The target was OBP11, an odorant-binding protein from Hymenoptera, with the sequence: MKAAEIWLVSLYWYLILQIALVYGEISDIDEFREMTSKYRKKCIGETKTTIEDVEATEYGEFPEDEKLKCYFNCVLEKFNVMDKKNGKIRYNLLKKVIPEAFKEIGVEMIDSCSNVDSSDKCEKSFMFMKCMYEVNPIAFIAP

The starting design was a helical minibinder of 65 residues: MSPEEIRRKMKRTKELIAELAEVAPAQTVAGVVRDMSEILKRTGPDDLDTVIRMAEAAIEAARRQ

Structure prediction before any mutation:
């Protein structure tokens, strides 16, 4: 292959990878449910929380339980939204995982809750999820 | 309204949204949730009965289509 052909092929694959990164965002409710179902199963196993405790948060029940707090952190890490090393929530990445139909509502909720802070990732994740519920109880979906 | 009553009505609301999602397109569901959320932001949980009636009406309308 001539050098120009190698360059064009490499550029083509680079552009495909960039397009795939953009279209890797969750774009509908079914994709969001499938992805959260996978991470929910993994994070229940890792933290020993219960489905009942997770689902109860959708109705406003946020017990101060370390297993539940670390469950929320586990899910945020699986979405690559919680940075494992510096403990900061990547709010712009979180906005990208919101289903397109709910993007506007979800962005408002995230922006309202972007001021939570804690040195403990599990506590920070819990404070963030509780804030999200309080901003919009109806639109809040427990991950 | 008591915290327990709020929780019961929130649970009913979420059940109705799930039912609406079975019979209506996602954009319709999102529009209904937006309208319900705006009511609760303005008036608080004392209007959960209004929100529930909105969800019930949306389901009925979707089933007629």
């Amino acid at each position: 292959m001539k050098a120009a052909e190698i360059w064009l092929v490499s550029l083509y694959w680079y552009l495909i990878l960039q397009i795939a990164l953009v279209y890797g965002e969750i774009s509908d409710i079914d994709e969001f449910r499938e992805m959260t179902s996978k991470y929910r199963k993994k994070c229940i196993g890792e933290t020993k929380t219960t489905i009942e405790d997770v689902e109860a948060t959708e109705y406003g029940e946020f017990p101060e339980d370390e297993k539940l707090k670390c469950y929320f952190n586990c899910v945020l890490e699986k979405f690559n939204v919680m940075d494992k090393k510096n403990g900061k929530i990547r709010y712009n990445l979180l906005k990208k995982v919101i289903p397109e139909a709910f993007k506007e509502i979800g962005v408002e909720m995230i922006d309202s809750c972007s001021n939570v802070d804690s040195s403990d990732k599990c506590e920070k994740s819990f404070m963030f999820m509780k804030c999200m519920y309080e901003v919009n109880p109806i639109a809040f979906i427990a991950p | 309204m008591s915290p327990e009553e709020i929780r019961r009505k929130m649970k009913r609301t979420k059940e109705l949204i799930a039912e609406l999602a079975e019979v209506a397109p996602a954009q319709t569901v999102a529009g209904v949730v937006r309208d319900m959320s705006e009511i609760l932001k303005r008036t608080g949980p004392d209007d959960l009965d209004t929100v529930i009636r909105m969800a019930e009406a949306a389901i009925e309308a979707a089933r007629r289509q």

The site on the target comprised a patch around Tyr59 and Glu61, a helical stretch bearing Ala101, Phe102 and Ile105, and a loop running from Asn136 to Phe140. In the starting design, helix 1 of the binder presented Arg7, Met10, Lys11 and Lys14 to the Tyr59 patch and the loop. Helix 2, from Ala30 to Lys41, lay across the helical stretch and the same loop. All structures and binding outcomes described here were computed by structure prediction, and none was measured.

## Lys14Met in helix 1

Lys14Met was expected to weaken the complex greatly relative to the starting design. The lysine had rested against target Tyr59 and Ile138 while hydrogen bonding to the backbone of Pro137 and Phe140. Methionine has a similar reach but no side-chain donor, so the loss of those bonds was a plausible cause. The variant could not be placed reliably on the target, which left its contacts unknown, and Lys14 was retained.

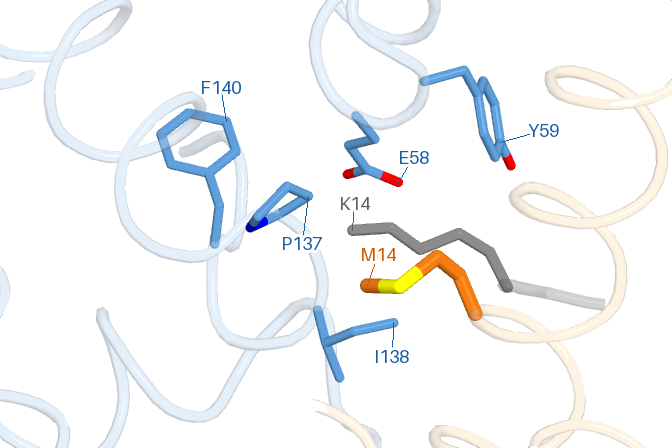
Lys14Met with target Glu58, Tyr59, Pro137, Ile138 and Phe140; close-ups show the old side chain in gray, the new in orange and target residues in blue. Dashes in these pictures mark polar contacts in a single prediction; the text follows the consensus of the predictions, so the two can differ.

## Val33Ile in helix 2

Computationally, the binder carrying Val33Ile bound far more favorably than the starting design. Valine had contacted target Phe102 and Ala139, whereas isoleucine lay against Ile138 and Ala139, and binder Val29 now met target Phe102. The extra carbon probably helped helix 2 fit this hydrophobic surface more closely. The variant became the best design so far.

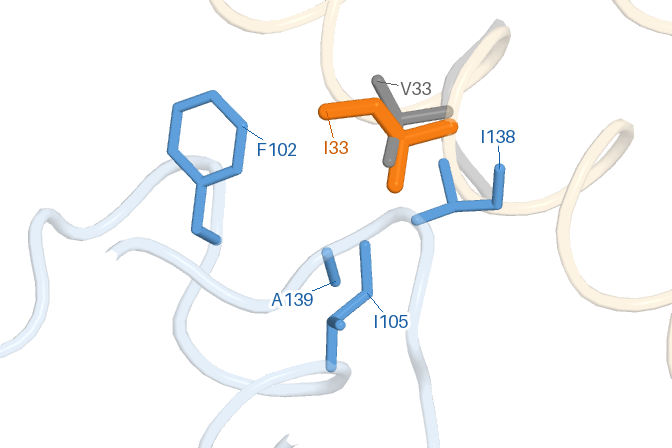
Val33Ile among target Phe102, Ile105, Ile138 and Ala139.

## Lys11Trp in helix 1

In this binder, Lys11Trp reduced predicted binding. Lysine had lain against target Tyr59, but tryptophan only grazed Glu58, and the binder shifted on the site. Binder Ile17, Ala21 and Ala26 gained contacts with target Ile138, Phe102 and Ala101, respectively. However, binder Arg7 lost its packing and salt bridge with target Glu61, and binder Met10 left target Ile138. The new contacts apparently did not repay these losses, and the change was dropped.

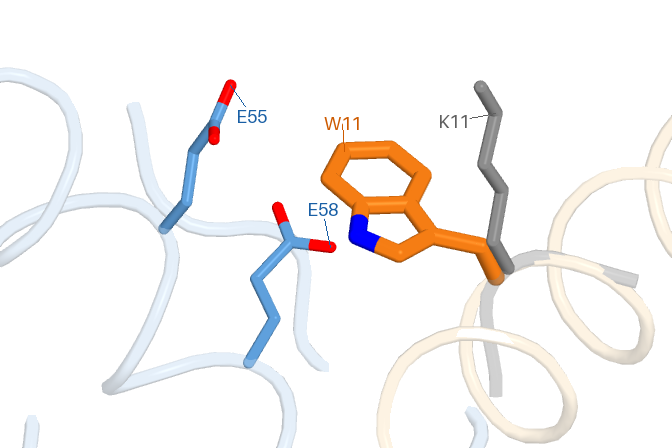
Lys11Trp near target Glu55 and Glu58, with the old binder superimposed on the new pose.

## Ile33Leu in helix 2

Variant Ile33Leu, assessed against the target, showed essentially no change in predicted affinity. Leucine preserved the contacts with target Ile138 and Ala139, reached Ile105 and made a backbone hydrogen bond to Asn136. Binder Thr13 gained packing with target Ile138, as did binder Ile17 and Ala21 with target Phe102. In exchange, binder Arg7 and Ala30 lost packing with target Glu61 and Phe102, and binder Ser37 lost its hydrogen bond to target Asn136. Gains and losses seemed to cancel, and Ile33 stayed.

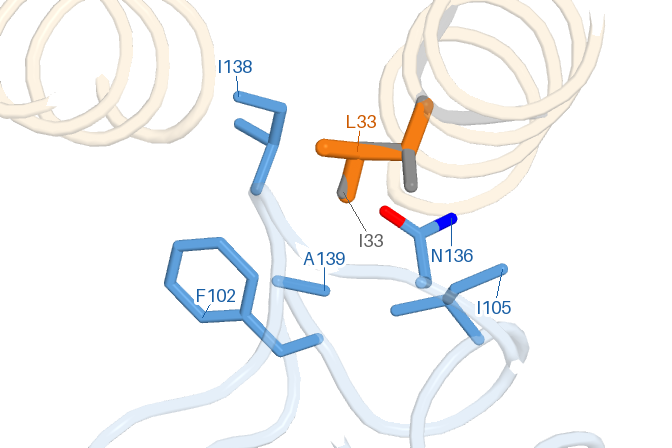
Ile33Leu with target Phe102, Ile105, Asn136, Ile138 and Ala139, the old binder overlaid on the new pose.

## Leu40Tyr in helix 2

The Leu40Tyr variant was predicted to bind the target better than the best design so far. Leucine had reached only target Ile138, while tyrosine covered Pro137 as well. Aromatic rings often stack well against proline, which may explain the gain. Elsewhere, binder Lys14 acquired a contact with target Glu58, and binder Ile33 gave up its contact with target Ile138. Tyr40 was carried forward alongside Ile33.

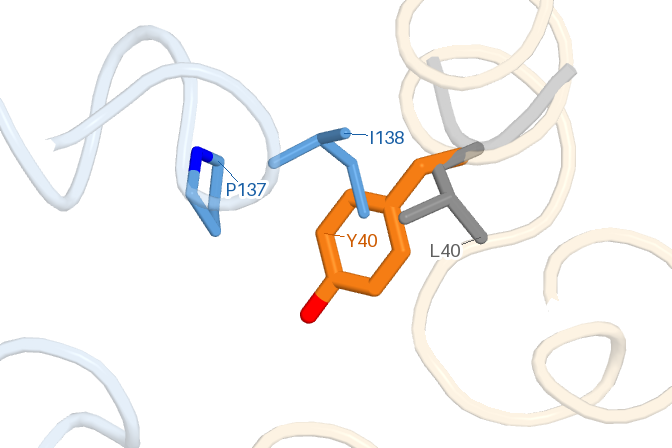
Leu40Tyr beside target Pro137 and Ile138.

## Arg34Leu in helix 2

Arg34Leu was expected to leave the strength of the complex about the same. In the best design so far, the arginine only brushed target Glu104 and Ile105. Leucine settled against Ile105, a chemically suitable partner, but this hydrophobic contact seemed too peripheral to matter. The change was not adopted.

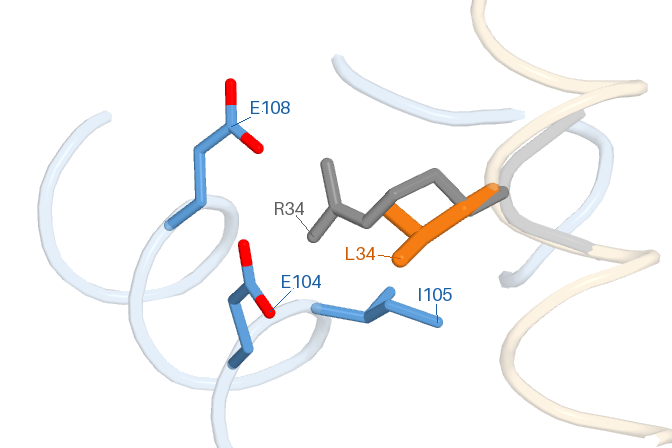
Arg34Leu with target Glu104, Ile105 and Glu108.

## Val29Phe in helix 2

As modelled, the binder carrying Val29Phe bound less favorably than the best design so far. Both side chains contacted target Phe102, and binder Ile17 gained a contact with target Ile138, so the contacts did not explain the decline. A rigid ring may simply have been too bulky for a space that suited valine. Val29 was kept.

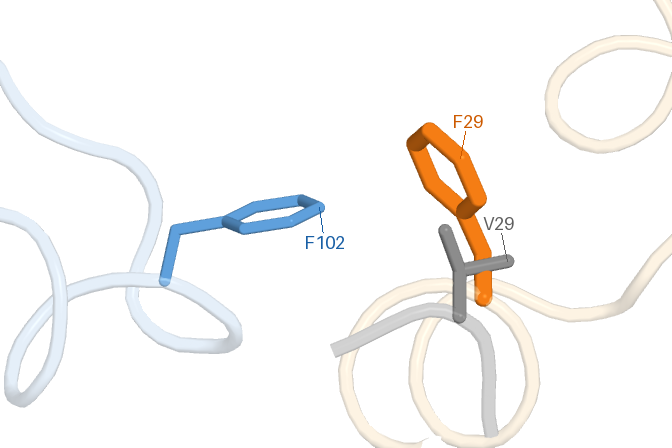
Val29Phe next to target Phe102.

## Arg34His in helix 2

In this binder, Arg34His did not appreciably alter predicted binding. Arginine had skimmed target Glu104 and Ile105, and the shorter, largely neutral histidine skimmed only Ile105. This suggested that neither the length nor the charge of arginine contributed much here. Arg34 remained.

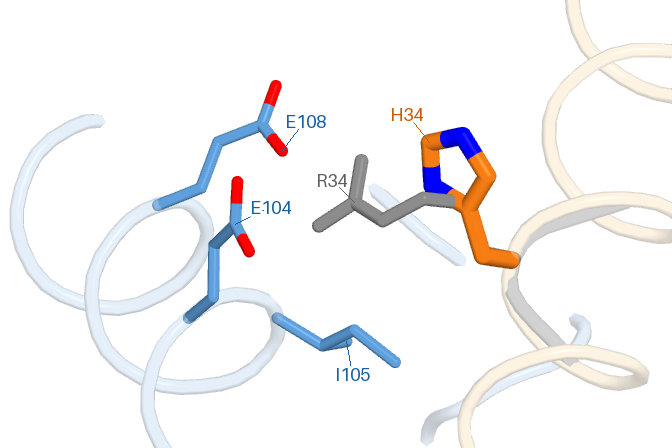
Arg34His near target Glu104, Ile105 and Glu108.

## Lys11Phe in helix 1

Variant Lys11Phe showed a loss in computed affinity for the target. Phenylalanine maintained the contact with target Tyr59, while binder Thr13 gained target Ile138 and binder Ile17 gained both Phe102 and Ile138. Binder Arg7, Ala30 and Ile33, however, lost their packing with target Glu61, Phe102 and Ala139, respectively. Together with the tryptophan result, this suggested that a flexible, positive side chain suited this acidic neighborhood better than an aromatic one. Lys11 was retained.

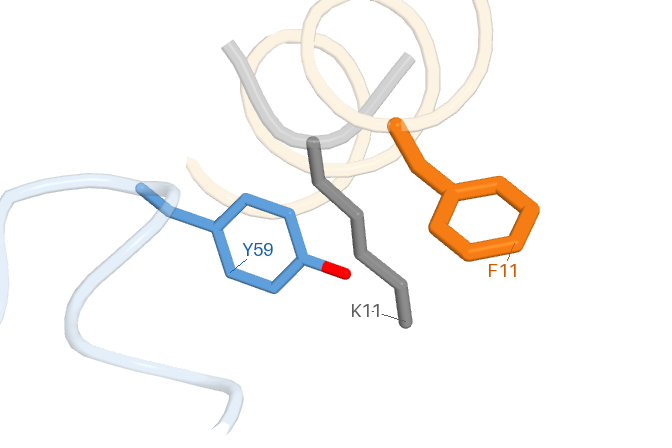
Lys11Phe beside target Tyr59.

## Val51Ala in helix 3

The Val51Ala variant was predicted to bind the target less well. Valine had made only glancing contact with target Ile138, and alanine made no consistent contact at all. So small a difference hardly accounted for the result. Valine may instead have supported the binder's own helical packing behind the interface, and it was left in place.

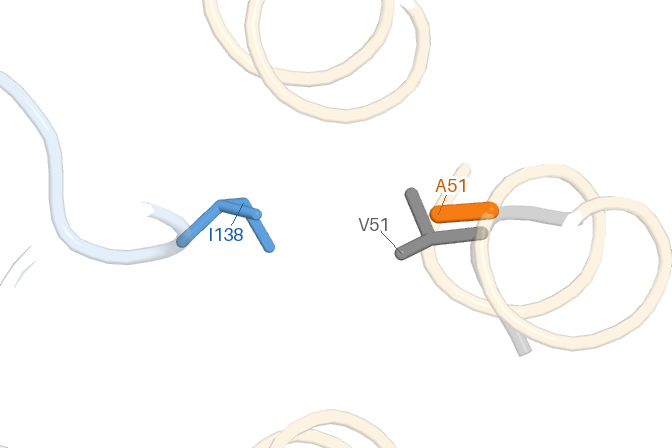
Val51Ala with target Ile138.

## Gln27Glu in helix 2

Gln27Glu was expected to leave the complex about as stable as before. Glutamine had rested on target Ala101, whereas glutamate, similar in shape but negatively charged, touched it only lightly. Close contact at this end of the helix therefore appeared dispensable. The change was not carried forward.

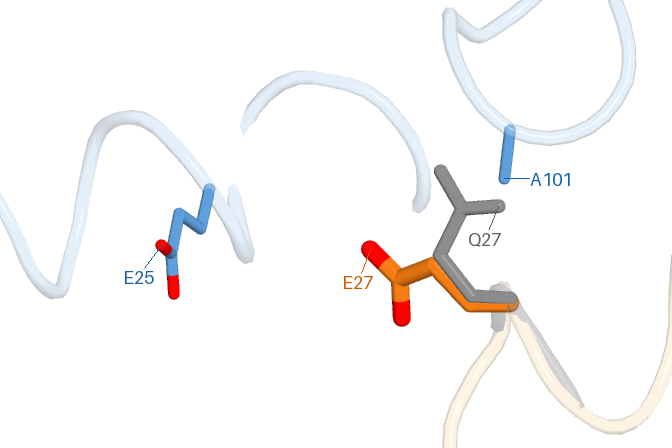
Gln27Glu near target Glu25 and Ala101.

## Arg34Tyr in helix 2

Computationally, the binder carrying Arg34Tyr bound comparably to the best design so far. Tyrosine replaced arginine's faint contacts with target Glu104 and Ile105 by firmer packing against Ile105. As with leucine, covering that side chain brought no evident benefit, and arginine was kept.

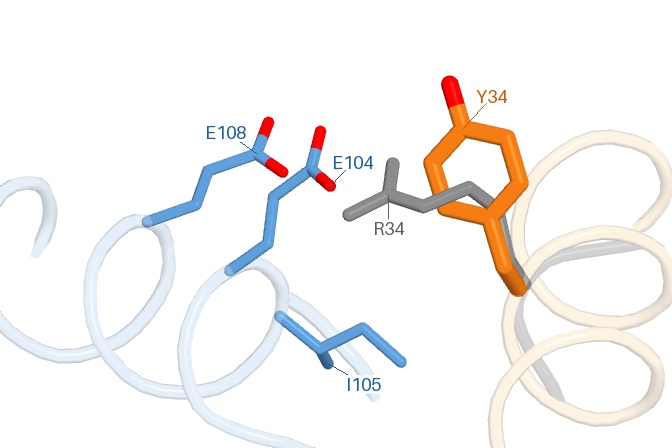
Arg34Tyr alongside target Glu104, Ile105 and Glu108.

## Lys14His in helix 1

In this binder, Lys14His made little difference to predicted binding. Lysine had contacted target Glu58 and Tyr59 and hydrogen bonded to the backbone of Pro137, Ile138 and Phe140. Histidine lay against target Glu58 and bonded to the backbone of Glu58 and Pro137, while binder Ile17 gained a contact with target Ile138. Unlike methionine, histidine can donate hydrogen bonds, which probably explained why it was tolerated. Lys14 nevertheless stayed.

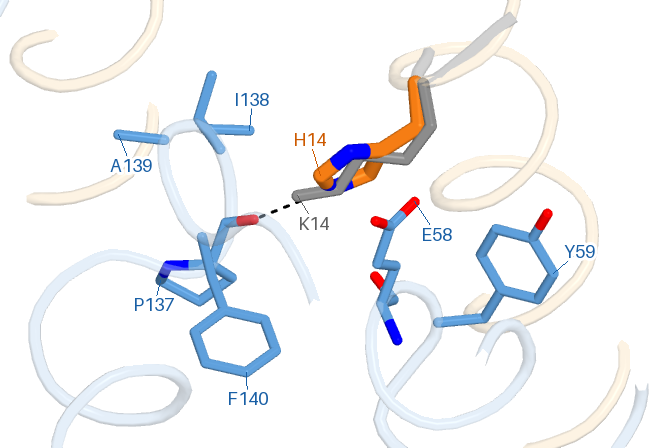
Lys14His among target Glu58, Tyr59 and Pro137 to Phe140.

## Arg34Lys in helix 2

Variant Arg34Lys, evaluated against the target, gave no clear change in modelled affinity. Lysine formed a salt bridge with target Glu104, which arginine had scarcely reached. Surface salt bridges often yield little because both charges are already well solvated by water, and that may have applied here. The change was set aside.

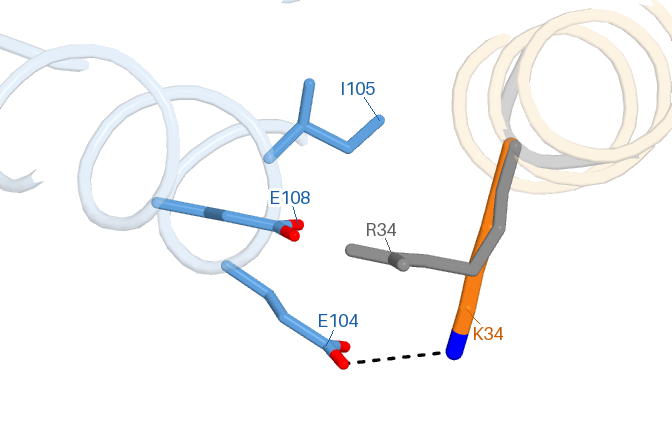
Arg34Lys with target Glu104, Ile105 and Glu108.

## Arg7Lys in helix 1

The Arg7Lys variant was predicted to bind about as well as the best design so far. Lysine preserved the packing and salt bridge with target Glu61 but lacked arginine's contact with Tyr59. The charge pairing thus seemed more relevant than the particular side chain supplying it, although no neutral residue was tested. Arg7 was retained.

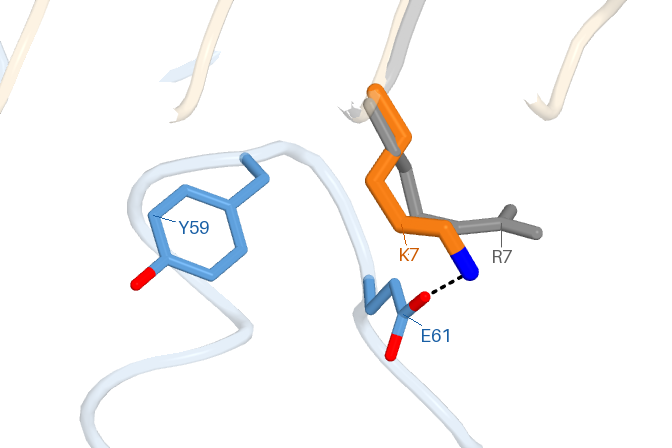
Arg7Lys beside target Tyr59 and Glu61.

## Ala21Glu in helix 1

Ala21Glu was expected neither to strengthen nor to weaken the complex appreciably. Alanine had only just reached the target's Arg33, and the longer glutamate formed a salt bridge with it. At this edge of the site, the attraction was perhaps offset by the cost of desolvating and ordering flexible side chains. Ala21 remained.

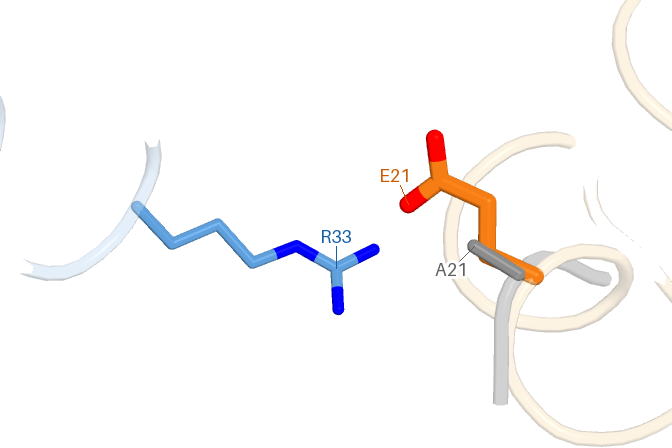
Ala21Glu with target Arg33.

## Met10Trp in helix 1

As modelled, the binder carrying Met10Trp bound far less favorably than the best design so far. Methionine had fitted against target Tyr59 and Ile138. Tryptophan kept both contacts and added Pro137, while binder Arg7 lost its packing with target Glu61. These differences alone did not explain so large a decline, but the rigid indole may have crowded a space to which methionine could adapt. The change was rejected.

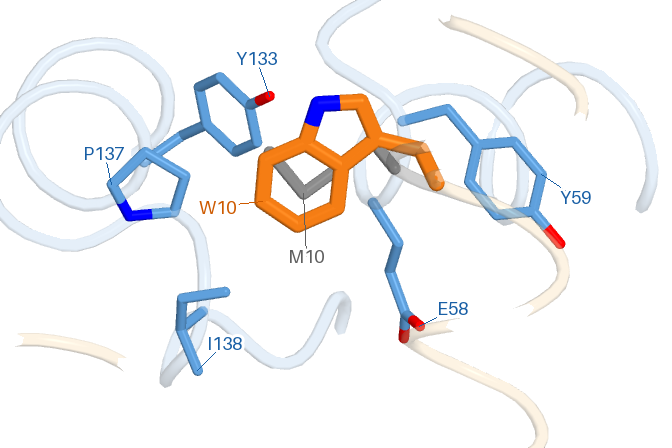
Met10Trp among target Glu58, Tyr59, Tyr133, Pro137 and Ile138.

## The final design and the preferences of the site

The best design overall carried Val33Ile and Leu40Tyr: MSPEEIRRKMKRTKELIAELAEVAPAQTVAGVIRDMSEIYKRTGPDDLDTVIRMAEAAIEAARRQ

It was predicted to bind far better than the starting design, and its interface was modelled with confidence.

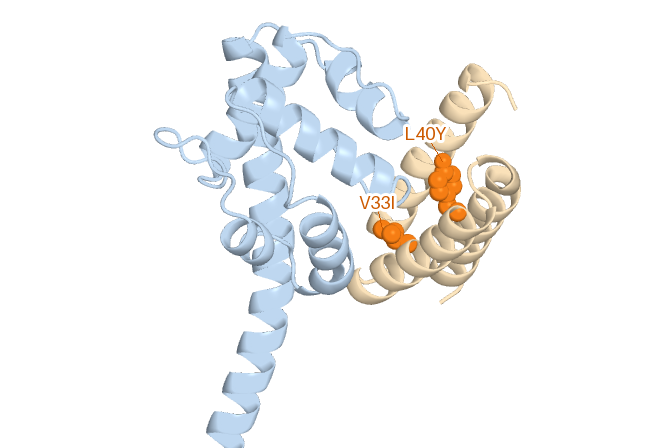
The final complex, with the target in pale blue, the binder in pale orange and the side chains changed by Val33Ile and Leu40Tyr as orange spheres.

The predictions favored a binder that engaged the target's Asn136 to Phe140 loop with both helices 1 and 2. On helix 2, this meant isoleucine or leucine in preference to valine at position 33, and tyrosine at position 40 against target Pro137 and Ile138. Binder Val29 and Ala30 covered target Phe102, binder Met36 met target Ile138, and binder Ser37 hydrogen bonded to target Asn136, although of these only Val29 was varied.

On helix 1, the predictions favored a hydrogen bond donor at position 14, either lysine or histidine, directed at the target backbone. They also favored the flexible Met10 and Lys11 against target Tyr59, and accepted either arginine or lysine at position 7 opposite target Glu61.

The changes to avoid in the binder, on this evidence, were large aromatic residues at positions 10, 11 and 29, methionine at position 14 and shortening of Val51 to alanine. Binder positions 21, 27 and 34 tolerated every change tried, but added salt bridges or packing at these margins did not improve predicted binding.